Editing a minibinder against a Holdemania massiliensis NIL domain-containing protein

The starting design is a 67-residue, three-helix minibinder modelled against a NIL domain-containing protein from Holdemania massiliensis. All structures here are computed, and the effect of each edit is inferred from those predictions rather than measured.

Target sequence: MAKMSLCRRGASLPQTRIWIQHQLLQIDDRLRKAEEFSSENAWLVVYAHEFTPATILLETLTVSLRYDGDLLIVQALSASSQNVQLTIRFACDVGNVQALRQALETQGFTFYREEQETH

Starting binder sequence: MTRYERRKNRALKRTFNKRASGAFPSEEDEDEALALLALIIVAVKVGKGMEKLLEVLFEKLEKILDQ

Here is the predicted structure of the unmutated complex.
């Protein structure tokens, strides 16, 4: 599975959302928003490659933002239809997730692991 | 709005709310649900020819959401 989770304390969700969308177009200009969902403290978007009639391979990139206090958490996950009929496998295309991760790290985002305890 | 679009919208709302409330049984289930939802969203937009794939995806996602 191509997945990453990063965080930055004090980061703005609206500003980070806009910045991510610009970065994704630079990373892969074939990405198109398929669905977007938001609330006061969260944002989630699903990107797909522009559909062409010659291919039925579905490749998706999901990006989400959420607050945990003043910590802004960014998660990204890629999925492909190639493995759905046998076993759903989440790590079908790591390139866009890795590029977004690297871009976010230049903006001060660091690794995030969701832990039940912080002691 | 088609039956698949309605079913997708319900699944999207359920997934988003369950994620926001931390109600998924595990991180693996949450990740699988998000991946399945993403594929459903795109397959609905593709439309014709996706019916068998959509039934598999919905069955898997709804099973996770119903836990």
């Amino acid at each position: 599975m191509a997945k990453m989770s990063l965080c930055r304390r004090g980061a703005s969700l609206p500003q980070t959302r806009i910045w991510i969308q610009h970065q994704l177009l630079q990373i892969d200009d074939r990405l198109r928003k398929a669905e977007e969902f938001s609330s006061e403290n969260a944002w989630l978007v699903v990107y797909a490659h522009e559909f062409t009639p010659a291919t039925i391979l579905l490749e998706t990139l999901t990006v989400s933002l959420r607050y945990d206090g003043d910590l802004l958490i960014v998660q990204a996950l890629s999925a492909s239809s190639q493995n759905v009929q046998l076993t759903i496998r989440f790590a079908c295309d790591v390139g866009n997730v890795q590029a977004l991760r690297q871009a976010l790290e230049t903006q001060g985002f660091t690794f995030y692991r969701e832990e039940q305890e912080t002691h | 709005m088609t039956r698949y679009e309605r079913r997708k919208n319900r699944a999207l709302k359920r997934t988003f709310n369950k994620r926001a409330s931390g109600a998924f049984p595990s991180e693996e289930d949450e990740d699988e649900a998000l991946a399945l939802l993403a594929l459903i969203i795109v397959a609905v937009k593709v439309g014709k020819g996706m019916e068998k794939l959509l039934e598999v995806l919905f069955e898997k996602l709804e099973k996770i959401l119903d836990q």

The binder's first helix lies against target strand residues, including Glu35, Phe37 and Leu44. Its second crosses the strands near target Val46, Thr60 and Ala79, and its third reaches target Ile56 and Val84. Each candidate edits the current lead, initially this design, and is compared with it. Edited residues always belong to the binder.

Q: Glu32, in the second helix, has no steady contact with the target. Is editing Glu32 to Ala predicted to strengthen or weaken the complex?

A: It does neither, and the edit is dropped. Alanine only grazes target Phe90, so probably little is lost or gained.

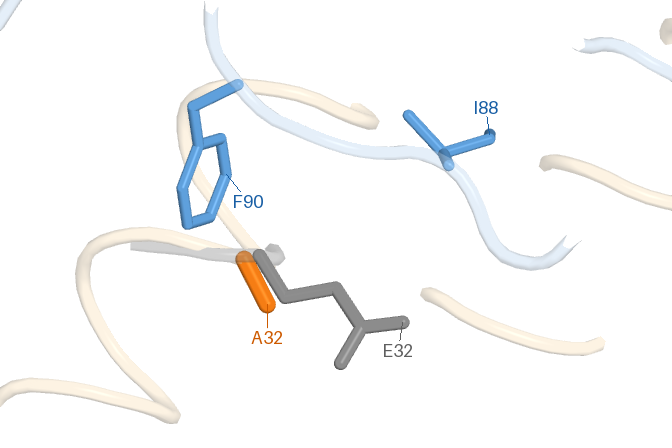
Glu32 to Ala near target Ile88 and Phe90, with the old side chain gray, the new one orange and target residues blue. These views use one predicted model apiece and draw its polar contacts as dashes; the description keeps to bonds found in a majority of the models.

Q: Ala35, in the second helix, brushes target Leu77, Ala79 and Phe90, while Leu53, in the third, rests on target Val84. Is the interaction likely to be reinforced by Ala35 to Asp with Leu53 to His?

A: Yes, likely reinforced, and this becomes the current lead. Asp35 meets target Ala79 and hydrogen-bonds to the backbone of Ser80. His53 lies against target Leu86 and hydrogen-bonds to Thr87. The second helix also shifts contacts from target Val46 and Thr60 toward Phe90 and Ile88. The new bonds may help, but neither edit can be credited alone.

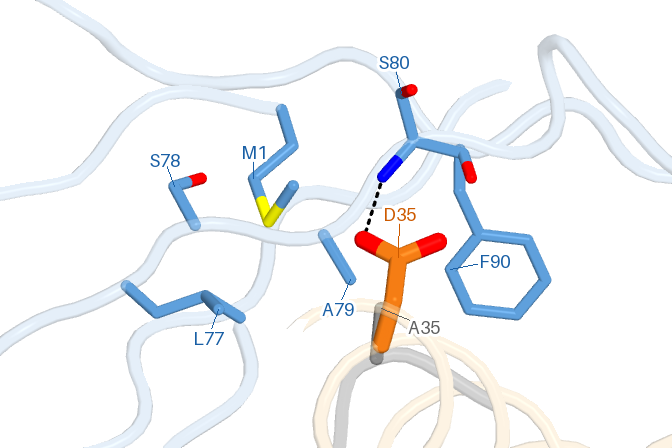
Ala35 to Asp, with target Leu77, Ala79, Ser80 and Phe90.

Q: Lys8, in the first helix, forms a salt bridge with target Glu35. Leu34, in the second, lightly touches target Leu44, Gln75 and Leu77. Is predicted binding lower or higher after Lys8 to Met with Leu34 to Lys?

A: Much lower, with no reliable placement of the binder. The pair removes a salt bridge and puts a charge beside target leucines, and either could be responsible.

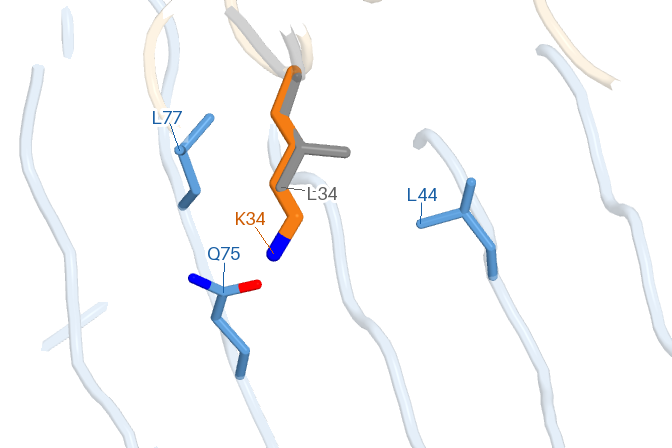
Leu34 to Lys, laid onto the earlier design's pose, with target Leu44, Gln75 and Leu77.

Q: Asp35 holds the backbone of target Ser80, and Leu39, a turn along, contacts target Ser80, Ser81 and Phe90. What do you predict for target engagement after Asp35 to Leu with Leu39 to Met?

A: Probably weaker engagement, so the lead stays. Leu35 touches target Met1 and Ala79, but its side chain cannot hydrogen-bond. Met39 keeps the serines and loses Phe90. Either loss could matter.

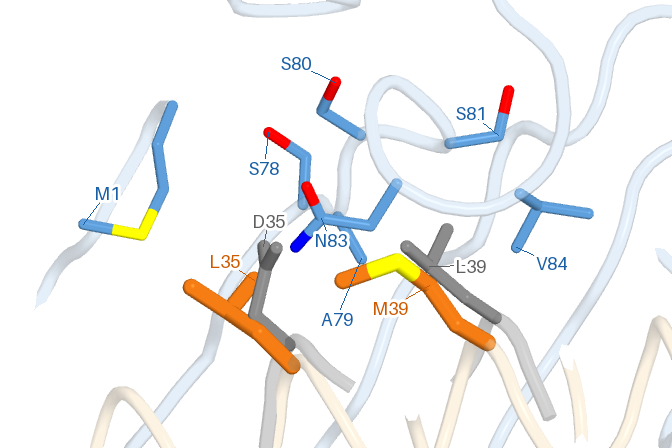
Asp35 to Leu and Leu39 to Met, with target Met1, Ala79, Ser80 and Ser81.

Q: Leu34 sits at the edge of contact with target Leu44, Gln75 and Leu77. Is Leu34 to Arg, on its own, predicted to strengthen or weaken the complex?

A: It weakens it greatly, leaving no dependable pose. A long, charged side chain probably fits poorly in this largely nonpolar spot. Light contact need not mean that a position is free to change.

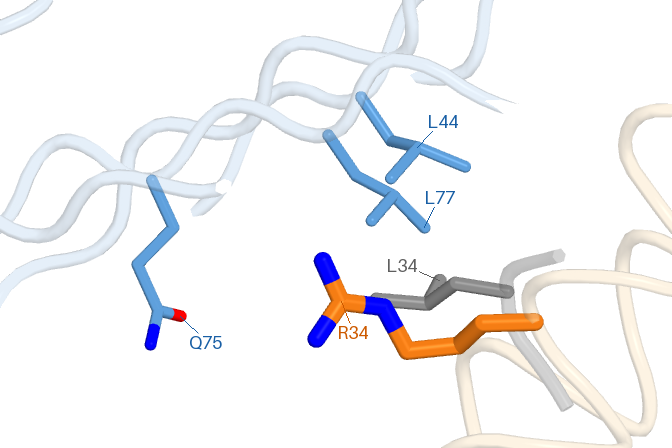
Leu34 to Arg, with target Leu44, Gln75 and Leu77.

Q: Arg19, in the first helix, hydrogen-bonds to target Ser64 and Gln75, close to the like-charged target Arg66. Leu34 also brushes Gln75. Is the interaction likely to be reinforced by Arg19 to Lys with Leu34 to His?

A: No, likely badly undermined, and the binder's position becomes uncertain. Lysine keeps the charge with less hydrogen-bonding capacity, while histidine brings a polar ring near the target leucines. Their effects cannot be separated.

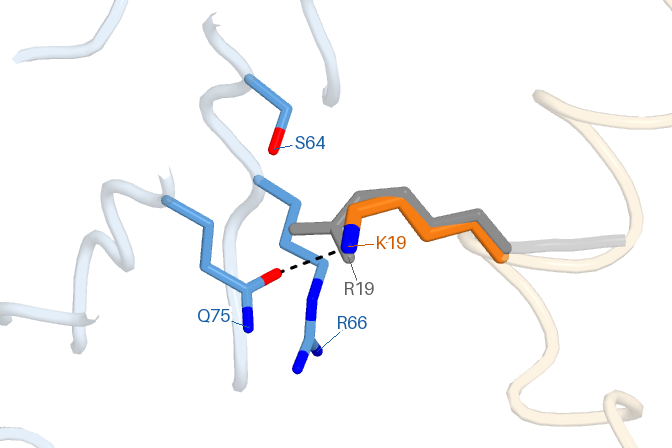
Arg19 to Lys, with target Ser64, Arg66 and Gln75.

Q: Ala38, a turn beyond Leu34 and its target leucines, skims target Val46, Thr60, Thr62 and Ala79. Is predicted binding lower or higher after Leu34 to Met with Ala38 to Lys?

A: Much lower, again without a trustworthy pose. Lysine may be too large where alanine faces the strands, though methionine may share the blame.

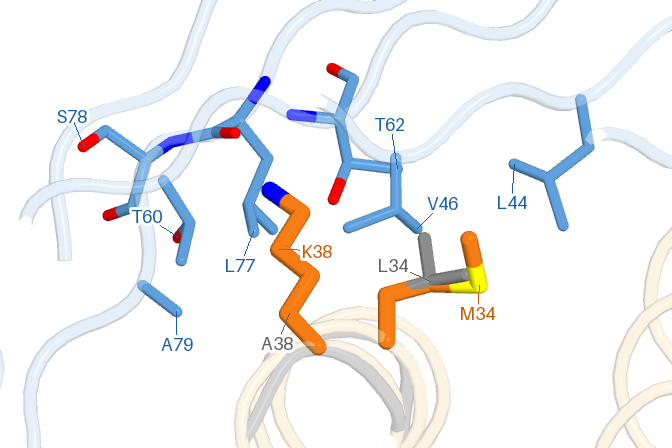
Ala38 to Lys and Leu34 to Met, laid onto the earlier design's pose, with target Leu44, Val46, Thr60, Thr62 and Leu77.

Q: Glu27, early in the second helix, forms a salt bridge with target Lys3. What do you predict for engagement after Glu27 to Val?

A: Probably no change, and the edit is not kept. Valine settles against target Glu114, Glu115 and Gln116. Either the salt bridge matters little or these contacts make up for it.

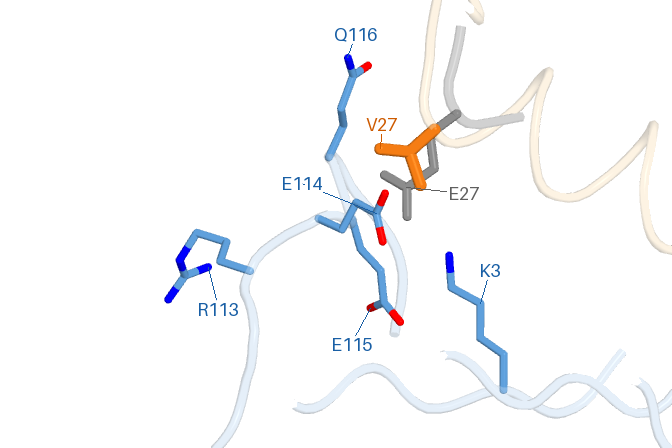
Glu27 to Val, with target Lys3, Glu114, Glu115 and Gln116.

Q: Asp31, in the second helix, lies against target Met1 and Lys3 and forms a salt bridge with that lysine. Is Asp31 to Arg predicted to strengthen or weaken the complex?

A: It weakens it sharply, and no convincing pose emerges. Reversing the charge probably turns attraction to target Lys3 into repulsion, while adding bulk.

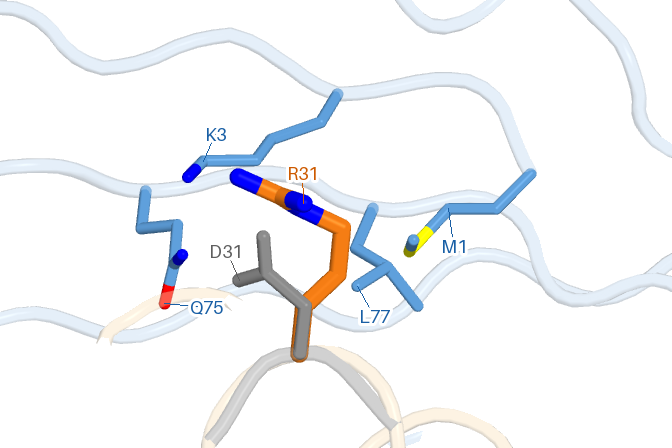
Asp31 to Arg, laid onto the earlier design's pose, with target Met1, Lys3 and Leu77.

Q: Leu34 still grazes target Leu44, Gln75 and Leu77. Is the interaction likely to be reinforced by Leu34 to Val?

A: No, likely severely undermined. Valine touches target Thr62 instead. Since a nonpolar replacement also fares poorly, leucine's shape probably matters. Valine's branching next to the backbone also suits helices less well.

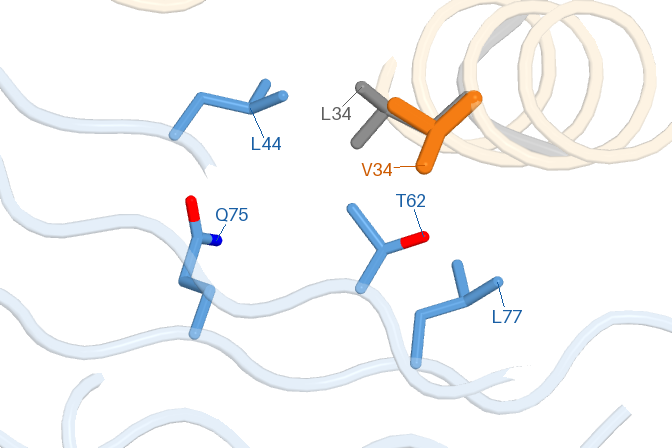
Leu34 to Val, with target Leu44, Thr62, Gln75 and Leu77.

Q: Glu27 retains its salt bridge with target Lys3. Is predicted binding lower or higher after Glu27 to Arg?

A: Much lower. Arg27 contacts target Glu115, with a backbone hydrogen bond, but sits near the positive target Arg66. Binder Asp31 also loses its packing against target Lys3. Because valine is tolerated, the added positive charge or length is a likelier cause than the missing salt bridge.

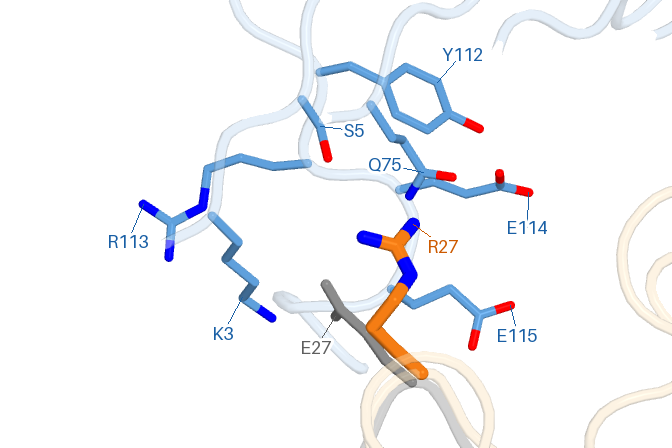
Glu27 to Arg, with target Lys3, Glu114 and Glu115.

Q: Val42, in the second helix, nestles against target Phe51 and Phe90. What do you predict for engagement after Val42 to Ser?

A: Probably far weaker engagement, with the binder no longer placed reliably. Small, polar serine is likely a poor substitute beside these aromatic rings.

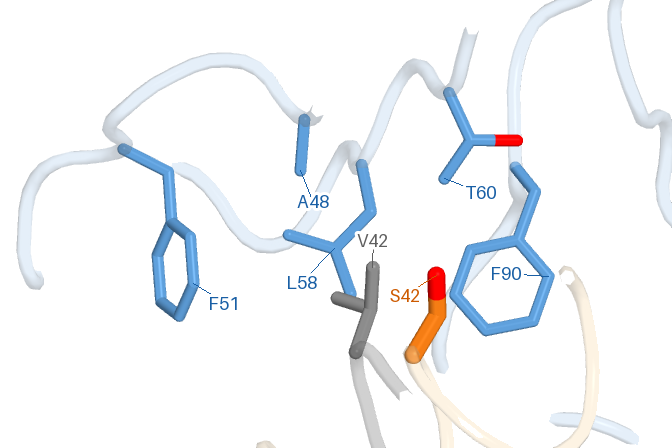
Val42 to Ser, with target Ala48, Phe51, Leu58, Thr60 and Phe90.

Q: Arg19 bonds to target Ser64 and Gln75 while lying against target Arg66. Is Arg19 to Tyr predicted to strengthen or weaken the complex?

A: It strengthens it, and Tyr19 joins Asp35 and His53 in the current lead. Tyrosine keeps both hydrogen bonds and lies along target Ser64, Leu65 and Arg66. The gain plausibly comes from fitting a ring there while removing repulsion between arginines.

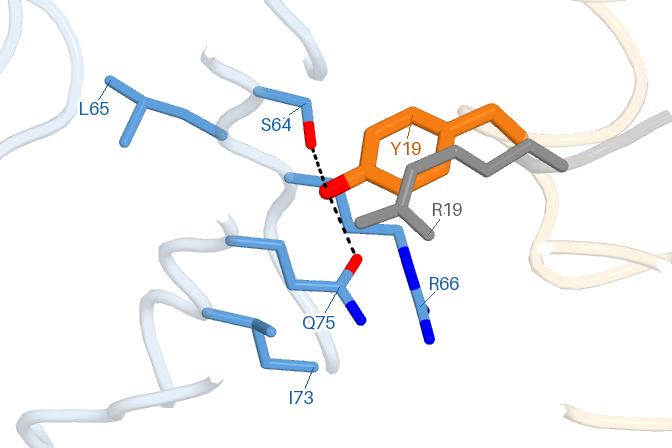
Arg19 to Tyr, with target Ser64, Leu65, Arg66 and Gln75.

Q: Phe16, in the first helix, spans target Phe37, Ser38, Ser39, Ala42, Trp43 and Leu44. Is the interaction likely to be reinforced by Phe16 to Leu?

A: No, likely greatly undermined. Leucine reaches only target Phe37. It is still hydrophobic, but apparently cannot cover this patch as a broad, flat ring does.

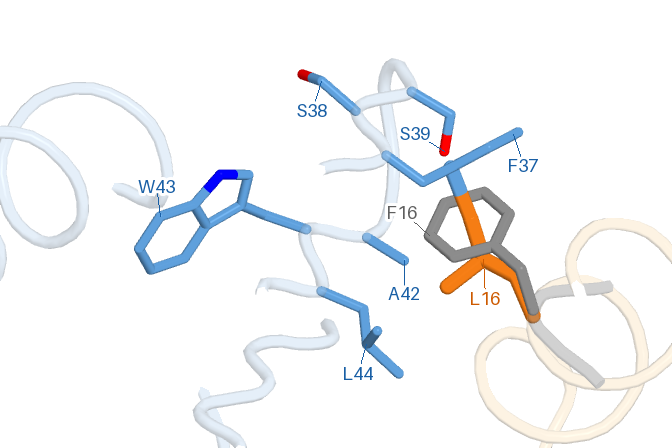
Phe16 to Leu, with target Phe37, Ser39, Ala42, Trp43 and Leu44.

Q: In the first helix, Lys8 pairs with target Glu35, and Leu12 rests on target Glu35 and Phe37. Is predicted binding lower or higher after Lys8 to Tyr with Leu12 to Tyr?

A: Much lower. Tyr8 only brushes those target residues, and Tyr12 keeps just Phe37. The loosened hold on target Glu35 may explain it, though neither edit is isolated.

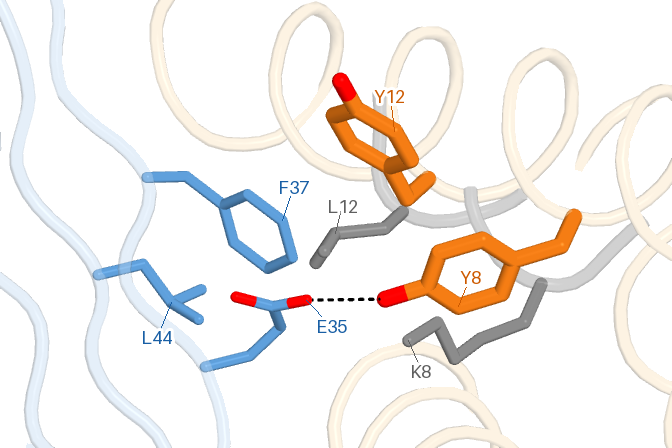
Lys8 to Tyr and Leu12 to Tyr, with target Glu35, Phe37 and Leu44.

Q: In the current lead, Leu34 contacts target Leu44, and Leu39 contacts target Ala79, Ser80 and Phe90. What do you predict for engagement after Leu34 to Thr with Leu39 to Phe?

A: Probably weaker engagement. Thr34 moves to target Thr62, and Phe39 extends to target Ser81, Val84 and Leu86. Binder Tyr19 and Asp35 lose their hydrogen bonds to target Gln75 and Ser80, respectively. Earlier results make the loss of Leu34 a suspect, but phenylalanine's own effect is unknown.

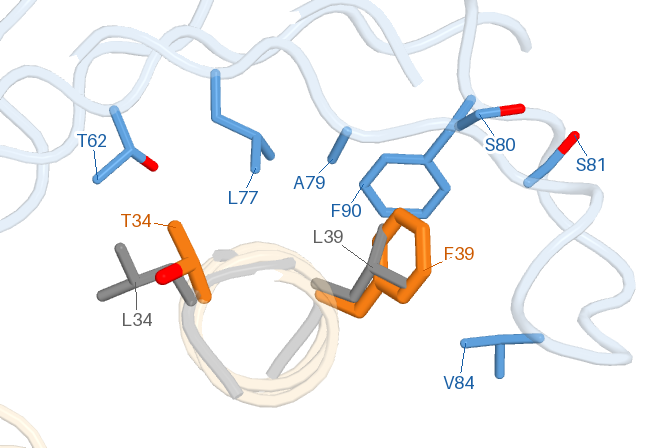
Leu34 to Thr and Leu39 to Phe, with target Thr62, Ala79, Ser80, Val84 and Phe90.

Q: Tyr19 lies along target Ser64, Leu65 and Arg66, bonding to target Ser64 and Gln75. Is Tyr19 to Trp predicted to strengthen or weaken the complex?

A: It does neither, so tyrosine stays. Tryptophan gives up those bonds, but reaches target Ala42, Trp43 and Leu44 and makes a backbone hydrogen bond with Arg66. The trade seems even, suggesting that an uncharged ring matters more than particular bonds.

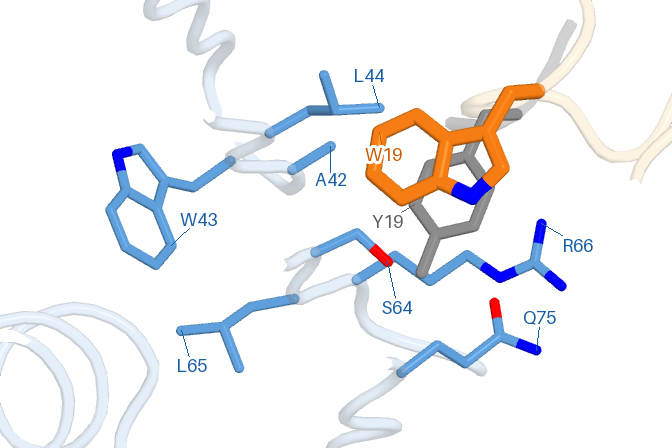
Tyr19 to Trp, with target Ala42, Trp43, Leu44, Ser64 and Arg66.

Q: Leu12 touches target Glu35 and Phe37, and Val42 now touches target Leu58 and Phe90. Is the interaction likely to be reinforced by Leu12 to Lys with Val42 to Ala?

A: No, likely heavily undermined. Lys12 keeps its neighbors and adds a salt bridge to target Glu35, while Ala42 only skims target Leu58 and Thr60. Lost bulk at binder position 42 would fit the serine result, though lysine may contribute.

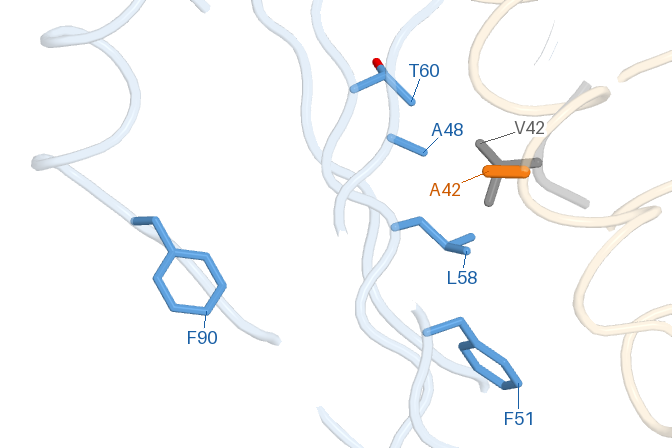
Val42 to Ala, with target Phe51, Leu58, Thr60 and Phe90.

Q: His53 lies against target Leu86 and hydrogen-bonds to target Gln85 and Thr87. Is predicted binding lower or higher after His53 to Leu?

A: Higher, making this the current lead. The restored leucine meets target Leu58. Binder Leu34 gains contact with target Leu77, and Ala38 with target Val46 and Thr60, while Asp35 loses its bond to target Ser80. Better nonpolar seating seems to outweigh the lost hydrogen bonds. This also hints that Asp35 drove the earlier paired gain, although position 19 has changed since.

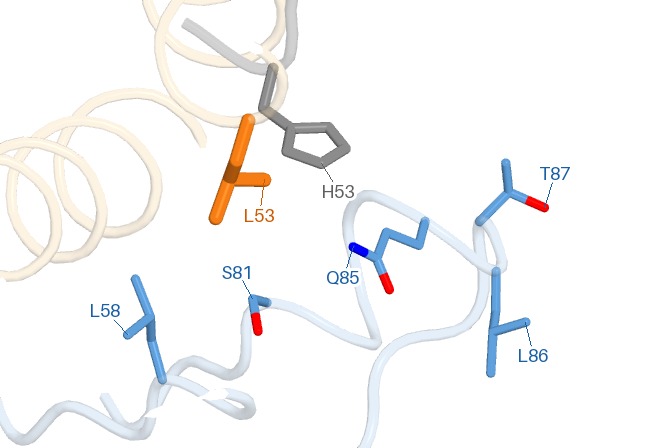
His53 to Leu, with target Leu58, Gln85, Leu86 and Thr87.

This candidate is the best overall. It differs from the start only by Arg19 to Tyr and Ala35 to Asp, yet is predicted to bind far better, with a confidently modelled interface.

Final binder sequence: MTRYERRKNRALKRTFNKYASGAFPSEEDEDEALDLLALIIVAVKVGKGMEKLLEVLFEKLEKILDQ

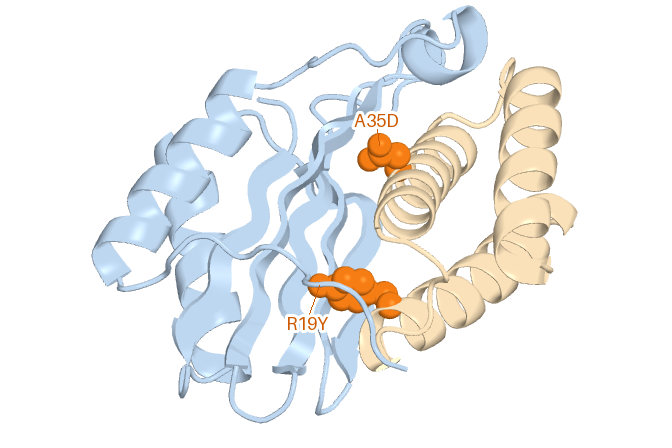
The final complex, with the target pale blue, the binder pale orange and side chains that differ from the start as orange spheres.

Against this target, the predictions favor aromatic rings on the binder's first helix: Phe16 over the target patch from Phe37 to Leu44, and tyrosine or tryptophan at 19 beside target Ser64 and Arg66. Along the other helices they favor well-fitted nonpolar side chains: Leu34 by target Leu77, Val42 by target Phe51, and Leu53 by target Leu58. Asp31 supplies a negative charge facing target Lys3.

Evidence for keeping binder Lys8 and Leu12 by target Glu35, a small Ala38 over the strands, and Asp35 and Leu39 near target Ala79 is less direct, since it comes from paired edits. Binder position 32 tolerates alanine, and 27 tolerates valine. The predictions argue against arginine at 27 or 31, shrinking Phe16 or Val42, and replacing Leu34, however light its contacts look.